The target is a BadM/Rrf2 family transcriptional regulator from Bacteroidia.

Target sequence: MLSKSSEYAIRAMVSVQLQNWEDKRPGVADVAHHIEAPVAFTAKILQTLTRSRLLHSAKGRGGGFFFSDGDDDVTLLQIIKVIEGEGIFHRCGFGLKNCSDDNPCPLHHQYKEVRDGFEKIVKNATVRSLAAKIRDGKAVLNSLEQDDWA

Starting minibinder: GLGSLTEDDLEELTELYSGMYDPESDDFDADADRAKEVVARIAGTDDEDEIEHWFNEFFTVFLEARYEHDDDEEAHAEYRRQMRRVFAANQ

The two are predicted to dock like this:
């Protein structure tokens, strides 16, 4: 239920974290390559994340994107809200503008359970936790890295 | 291939990509839309897939030059040199 921008924003943040653990500060093109996305699309995502202070950047030689050692871990929920806006977890599954517990659409209660469950997952998942799974060989970031394990 | 690269178009594209790169700019979408118009003209195409391809390729050249130079003017000069090479090679 995430937009492409949110999906790629999550992958971009995980990409930066993985590369930072290898003492690299990736630039836009490096991140775009790693997440298999167009470079301008990736640039807009990284700009949005940096303006929202979820990610740091530096210009010039040795520059690129990074997390600082003192930073709190970034939840997926924080990323999604920056990209989608605050209202994503209050949207009606039936498309009604005034859907609520007091004015329910026919799907209200079932959709709310799914939406609340999804919100809980992304509230508890973090950039470092996802990156650690990939670093440890328990998950993949992109489609191409899987073949290198055979 | 590619069409003709005028110095006016190159200057405009450089400024648009600089705006897209700058995290302090509020104009990413507007700069990107205008850059695609310039790209369509200099690549000599109205095909959206070709425009998107060259838009991203030319921006990649900009980013490579940008990360190799601390000074904005040096980065932009290197970008313009590389773009002239790209167009010469694709004539």
């Amino acid at each position: 239920m995430l937009s492409k921008s949110s999906e790629y924003a999550i992958r971009a943040m995980v990409s930066v974290q993985l590369q930072n653990w290898e003492d690299k500060r990736p630039g836009v093109a490096d991140v775009a390559h790693h997440i298999e996305a167009p470079v301008a699309f990736t640039a807009k995502i990284l700009q949005t994340l940096t303006r929202s202070r979820l990610l740091h950047s530096a210009k010039g030689r040795g520059g690129g994107f990074f997390f600082s050692d003192g930073d709190d871990d970034v939840t997926l929920l924080q990323i999604i809200k920056v990209i989608e806006g605050e209202g994503i977890f209050h949207r009606c599954g039936f498309g009604l503008k005034n859907c609520s517990d007091d004015n329910p659409c026919p799907l209200h209660h079932q959709y709310k359970e799914v939406r609340d469950g999804f919100e809980k997952i992304v509230k508890n998942a973090t950039v470092r936790s996802l990156a650690a799974k990939i670093r440890d060989g328990k998950a993949v970031l992109n489609s191409l890295e899987q073949d290198d394990w055979a | 291939g590619l069409g003709s690269l005028t110095e006016d178009d190159l200057e405009e594209l450089t400024e648009l990509y600089s705006g897209m790169y700058d995290p302090e700019s509020d104009d990413f979408d507007a700069d990107a839309d205008r850059a695609k118009e310039v790209v369509a003209r200099i690549a000599g195409t109205d095909d959206e897939d070709e425009i998107e391809h060259w838009f991203n390729e030319f921006f990649t050249v900009f980013l490579e030059a940008r990360y190799e130079h601390d000074d904005d003017e040096e980065a932009h000069a290197e970008y313009r040199r590389q773009m002239r090479r790209v167009f010469a090679a694709n004539q």

All structures and binding outcomes here were computed, with no affinity measurements behind them.

## Step 1: S25N

Binder Ser25, in the loop after helix 1, made a backbone hydrogen bond to target Arg51. Mutating it to Asn left predicted binding about unchanged, and the starting design remained the parent. Asn25 bonded to target Gln47 instead, apparently an even trade.

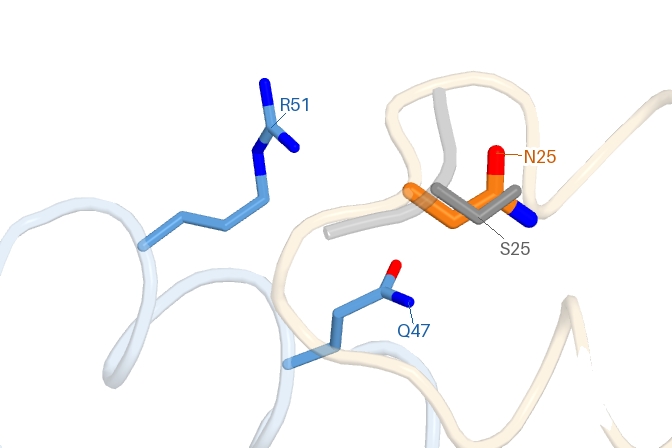
S25N beside target Gln47 and Arg51, with the old side chain gray, the new one orange and target residues blue. Here and below, any dashes link polar atoms that lie close in one sampled model; the text goes by what most predictions agree on, which may be fewer bonds.

## Step 2: S25P

The same serine, with its backbone bond to target Arg51, became proline. This was predicted to impair binding severely. Pro25 only grazed target Gln47 and Arg51, and binder Asp26 lost its salt bridge to Arg51, although binder Tyr67 gained a hydrogen bond to the target's Val28 backbone. Proline's ring probably restricted the loop in a way asparagine had not.

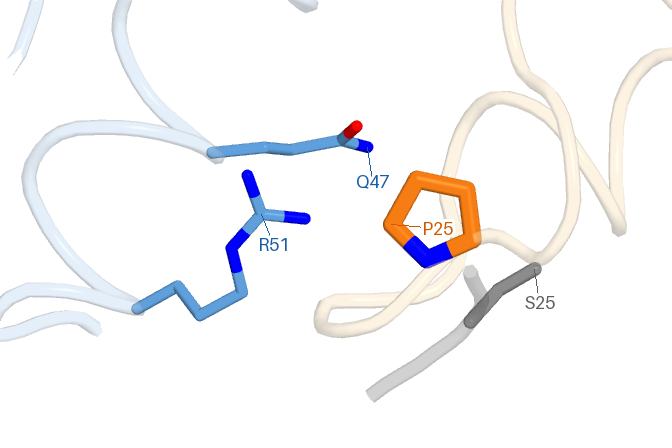
S25P with target Gln47 and Arg51.

## Step 3: D26K

Next along the binder loop, Asp26 formed a salt bridge with target Arg51. Reversing its charge was predicted to improve binding, so D26K became the parent. Lys26 hardly touched Arg51, and the contacts did not explain the gain, though the bridge seemed dispensable.

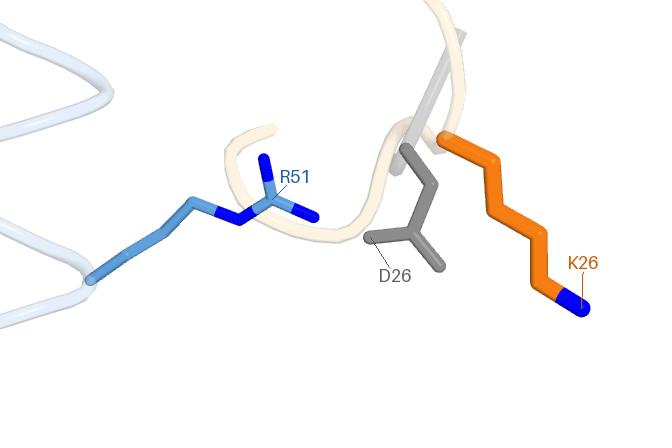
D26K with target Arg51.

## Step 4: G19A/Y21R/E24N/L63P

Binder Tyr21 in helix 1 packed on target Lys59, and Leu63 in helix 3 on target Val28. Gly19 and Glu24 only brushed target Gln47 and Arg51, respectively. The four mutations were predicted to impair binding greatly.

Arg21 no longer packed on Lys59, Pro63 shifted to target Ala29, and binder Asn56 lost its hold on target Val39 and Ala40, despite new contacts elsewhere. A proline distorting helix 3 was a plausible cause, but it was not tested alone.

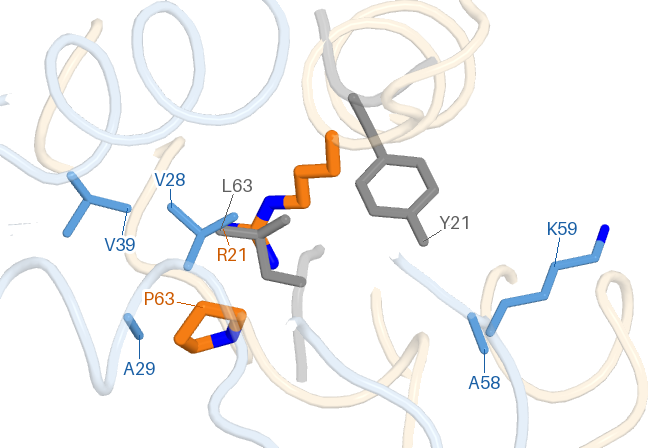
L63P and Y21R with target Val28, Ala29, Val39 and Lys59.

## Step 5: S25T/R66E/Y67F/D70L

Binder Ser25 bonded to target Arg51, while Arg66 skimmed target Lys59 and Gly60. Tyr67 packed on target Gly27 and Gly63, and both it and Asp70 hydrogen-bonded to the target's Arg61 backbone. Changing all four sharply impaired predicted binding. No reliable complex emerged, so the loss could not be traced to one mutation.

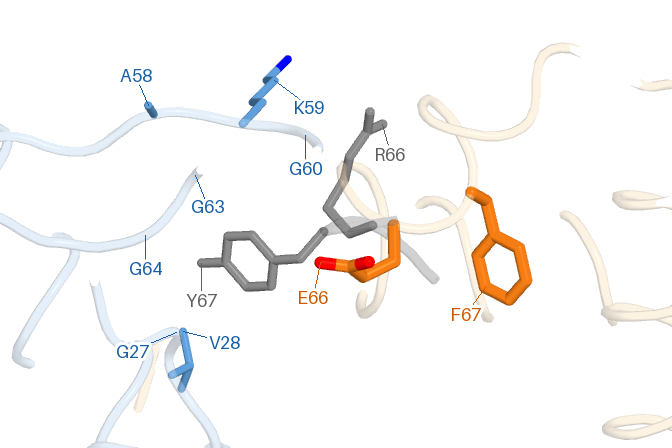
Y67F and R66E overlaid on the parent's pose, near target Gly27, Lys59, Gly60 and Gly63.

## Step 6: P23L

In the parent, the backbone of binder Pro23 hydrogen-bonded to target Arg51. Leucine here was predicted to impair binding heavily, and the variant could not be placed with confidence. Proline may have held the loop in a useful shape that the more flexible leucine could not maintain.

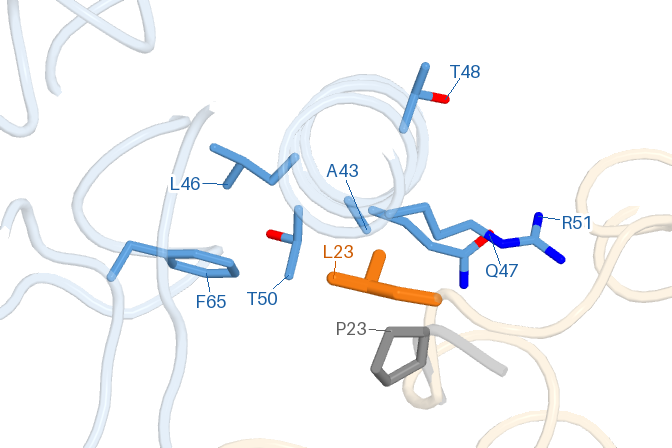
P23L overlaid on the parent's pose, near target Gln47, Thr50 and Arg51.

## Step 7: Y21F/K26D/D29G/E68P

Binder Tyr21 lay against target Lys59, and Lys26 grazed target Arg51. Asp29 in helix 2 formed a salt bridge with target Lys44, and the Glu68 backbone bonded to target Arg61. Together the mutations were predicted to impair binding badly, leaving no trustworthy pose. Removing the Lys44 bridge or putting glycine and proline into helices could have been responsible.

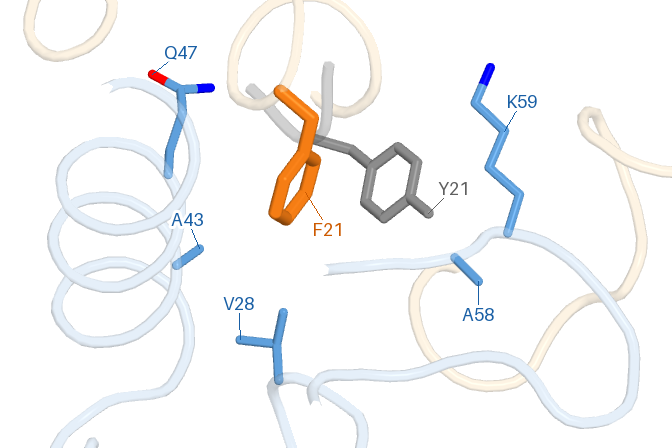
Y21F overlaid on the parent's pose, near target Ala43, Gln47 and Lys59.

## Step 8: K26D/T60E/Y67D/E68A

Binder Lys26 and Thr60 made only slight contact with target Arg51 and Val39, respectively. Tyr67 packed on target Gly27 and Gly63, and both Tyr67 and Glu68 made backbone bonds to target Arg61. This set was predicted to improve binding and became the parent.

Asp26 restored the Arg51 salt bridge, while Glu60 packed on target Ala29 and Val39 and hydrogen-bonded to target His33. Asp67 kept the backbone bond without the ring's packing, Ala68 hardly reached Arg61, and binder Arg66 came near the like-charged target Lys59. The longer reach of Glu60 may have helped, though no variant isolated it.

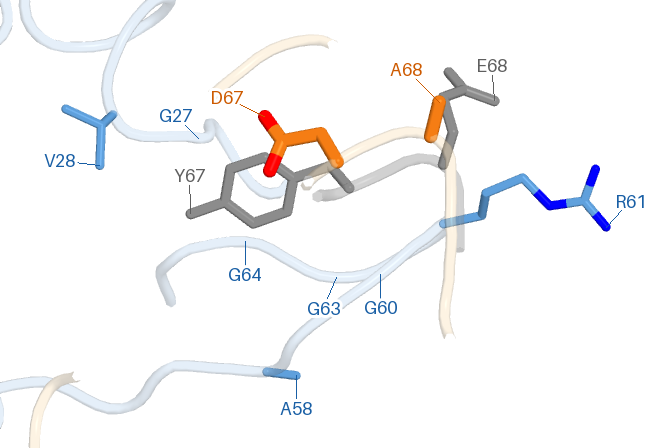
Y67D and E68A with target Gly27, Arg61 and Gly63.

## Step 9: F55T

Phe55, in binder helix 3, packed on target Ala40. Binding was predicted to be impaired with threonine there. Thr55 had no stable target contact, and binder Met20 and Asp72 lost bonds to target Gln47 and Lys59, respectively. Threonine was probably too short to cover the small alanine.

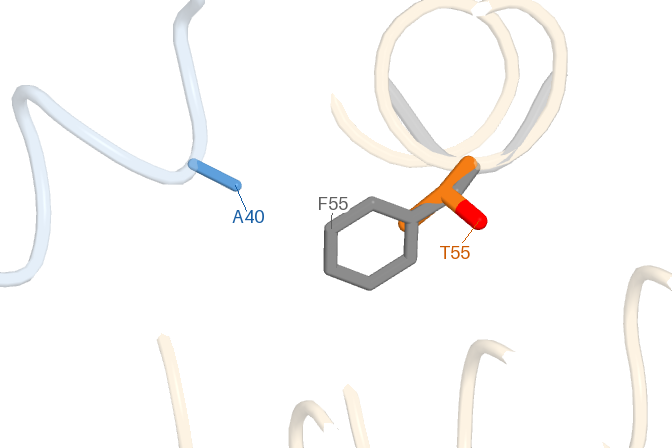
F55T with target Ala40.

## Step 10: E64R

Binder Glu64, also in helix 3, had no consistent contact with the target. Arginine was predicted to improve binding, and this mutation was carried forward.

Arg64 packed on target Ala29 and formed a salt bridge with target Asp30. Binder Glu60 and Leu63 added packing on target His33 and Val39, respectively. A long, positive side chain likely suited this acidic spot, outweighing the loss of binder Asp72's bridge to target Lys59 and the new proximity of binder Asp67 to Asp30.

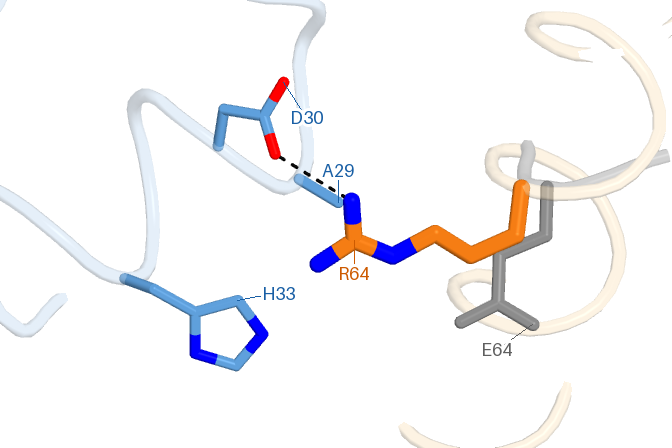
E64R with target Ala29, Asp30 and His33.

## Step 11: F59E

Binder Phe59 covered target Val39, Ala40 and Ala43. Its mutation to glutamate was predicted to impair binding drastically, and no dependable pose was found. Burying a charge against these nonpolar side chains would probably be costly, as none can compensate for the water it sheds.

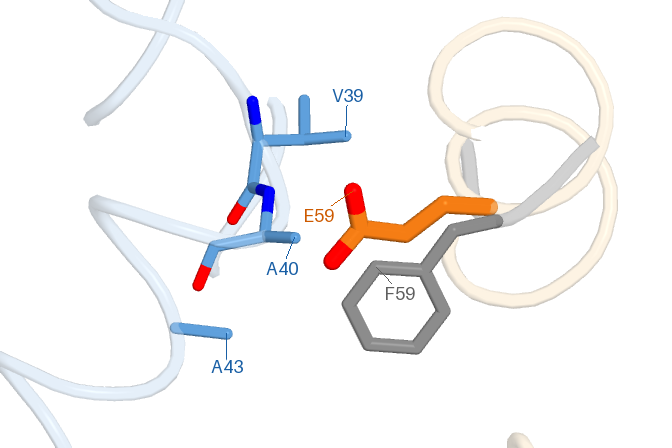
F59E overlaid on the parent's pose, beside target Val39, Ala40 and Ala43.

## Step 12: E60T/R64E/R66M/D67K

Binder Glu60 contacted target Ala29, His33 and Val39, and Arg64 contacted target Ala29 and Asp30. Arg66 and Asp67 sat near like charges, target Lys59 and Asp30 respectively. The combination was predicted to impair binding.

Both like-charge pairings disappeared, and Lys67 packed on target Gly27 and bonded to the backbone at target Arg25, Arg61 and Gly63. However, Thr60 scarcely touched the target and Glu64 made no lasting contact. Those losses probably outweighed the gains, in keeping with step 10.

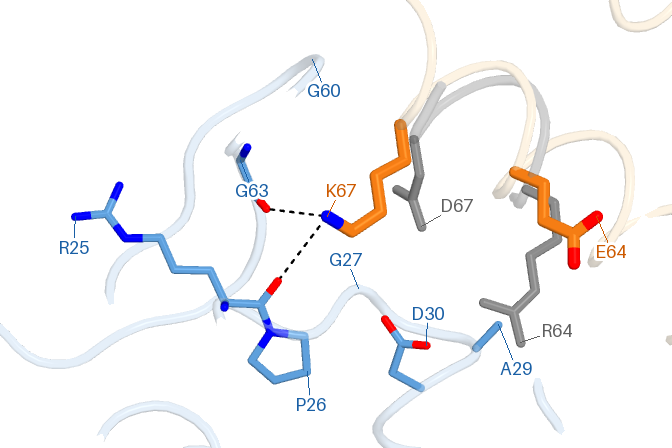
D67K and R64E with target Arg25, Gly27, Ala29, Asp30 and Gly63.

## Step 13: M20D

Met20, in binder helix 1, only brushed target Ala40 and Gln47. Aspartate there was predicted to impair binding markedly. Asp20 formed a salt bridge with target Arg51, but binder Asp26 lost its own, and binder Asn56 and Leu63 stopped packing on target Val39. The bridge had merely changed hands, and methionine may have been supporting the binder's own packing.

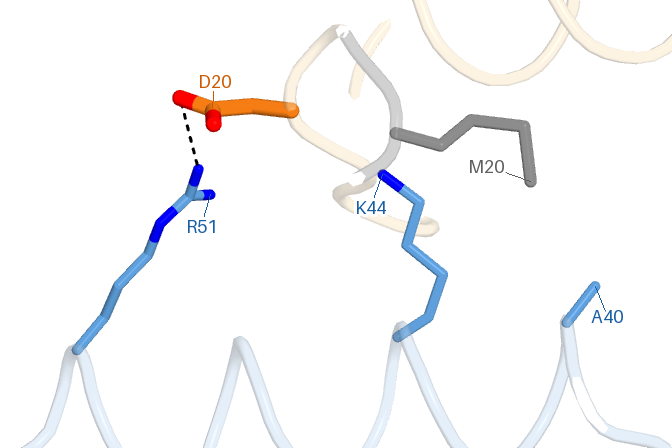
M20D with target Ala40, Lys44 and Arg51.

## Step 14: D49E/N56E/D67E/A68N

Binder Asn56 packed on target Val39 and hydrogen-bonded to the backbone of Val39 and Ala40. Asp67 lay near target Asp30, while Asp49 and Ala68 grazed target Ala150 and Arg61, respectively. Predicted binding was impaired by these mutations.

Glu56 kept the hydrogen bonds and also reached target Pro38, and Glu67 and Asn68 added bonds involving the backbone. Yet binder Glu60 and Leu63 lost their packing on Val39, as did Arg64 on target Ala29. Helix 3 may have sat less snugly, though the responsible mutation was unclear.

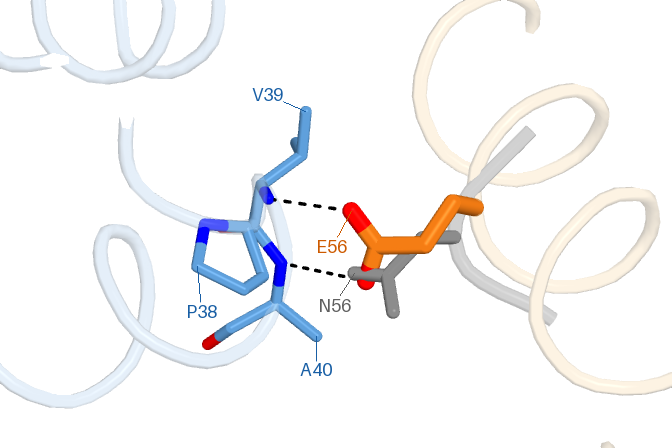
N56E with target Pro38, Val39 and Ala40.

## Step 15: F59L

Binder Phe59, resting on target Val39, Ala40 and Ala43, became leucine. This too was predicted to impair binding, though less than glutamate. Leu59 kept Val39 and Ala40, but Ala43 passed to binder Tyr21, and binder Asn56 and Leu63 came off Val39. The position seemed to need the ring's breadth as well as its hydrophobicity.

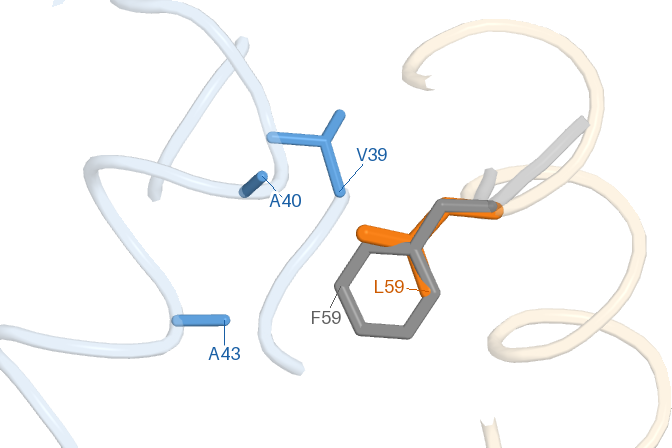
F59L with target Val39, Ala40 and Ala43.

## Step 16: F28V

Phe28, in binder helix 2, packed on target Ala43 and Lys44. With valine, the prediction was greatly impaired binding. Val28 merely brushed target Gln47, probably being too short to reach the alanine and the nonpolar stem of the lysine.

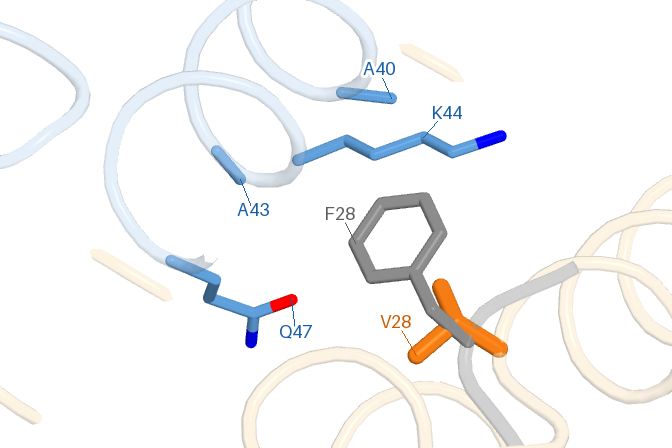
F28V with target Ala40, Ala43, Lys44 and Gln47.

## Step 17: F55I/N56W/A68E/D72Y

Binder Phe55 and Asn56 engaged the target around Val39 and Ala40. Ala68 hardly touched target Arg61, and Asp72 in helix 4 had no regular partner. These mutations were predicted to impair binding severely, with no credible pose. Tryptophan could have crowded the site and broken Asn56's hydrogen bonds, but the other changes may also have contributed.

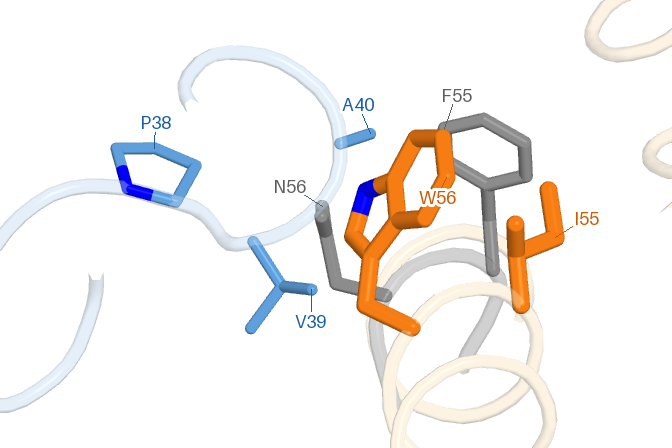
N56W and F55I overlaid on the parent's pose, beside target Pro38, Val39 and Ala40.

## Step 18: F55Y

Binder Phe55, packed on target Ala40, gained a hydroxyl. Predicted binding was essentially unchanged, and the parent was kept. Tyr55 still covered Ala40, though binder Arg64 lost its packing on target Ala29. Alongside F55T, this suggested that a large ring mattered more than its tip.

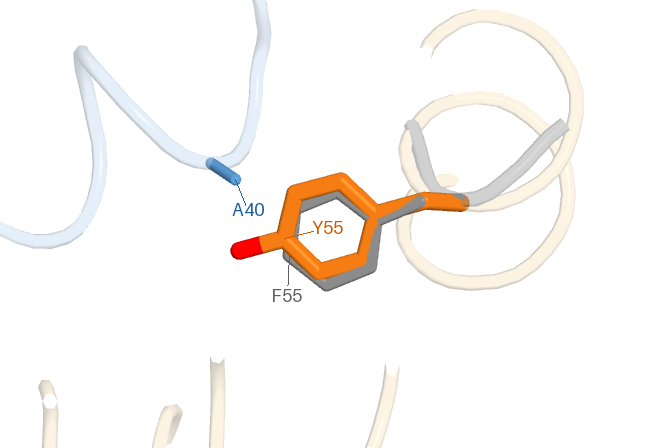
F55Y with target Ala40.

## The resulting design

The best design came from step 10 and carried T60E/E64R/Y67D/E68A, position 26 having returned to Asp. It had a confidently modelled interface and was predicted to bind far better than the start.

Final sequence: GLGSLTEDDLEELTELYSGMYDPESDDFDADADRAKEVVARIAGTDDEDEIEHWFNEFFEVFLRARDAHDDDEEAHAEYRRQMRRVFAANQ

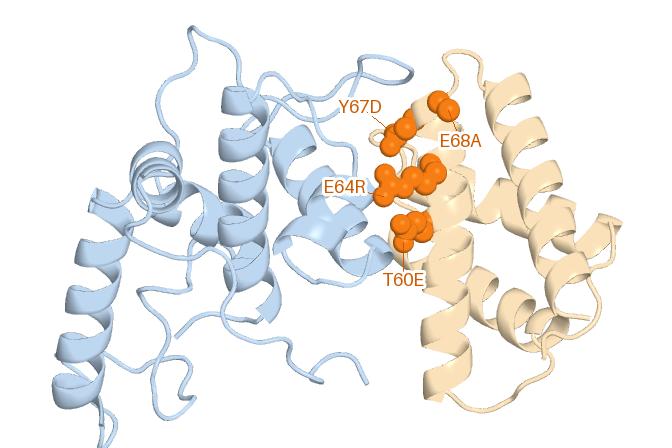
The final complex, with the target pale blue, the binder pale orange and side chains differing from the start as orange spheres.

The predictions favored large aromatic residues over target Val39, Ala40, Ala43 and the stem of Lys44: binder Phe28, Phe59, and Phe or Tyr at 55. Binder Asn56 hydrogen-bonded to the backbone of this patch, and Leu63 packed on target Val28 and Val39, although neither was tested alone.

Beside the patch, the models favored long, charged binder side chains: Arg64 against target Ala29 and Asp30 and, less certainly, Glu60 against target His33. Binder Asp29 paired with target Lys44, and Asp70 with the target's Arg61 backbone. The binder loop facing target Gln47 and Arg51 did well with Pro23 and either Ser or Asn at 25, and did not require the Asp26 salt bridge.

The predictions argued against shrinking the binder's aromatics, putting an acid at 20 or 59, or reshaping the loop with Leu23 or Pro25. New polar contacts were not favored when packing on target Val39 was lost along the way.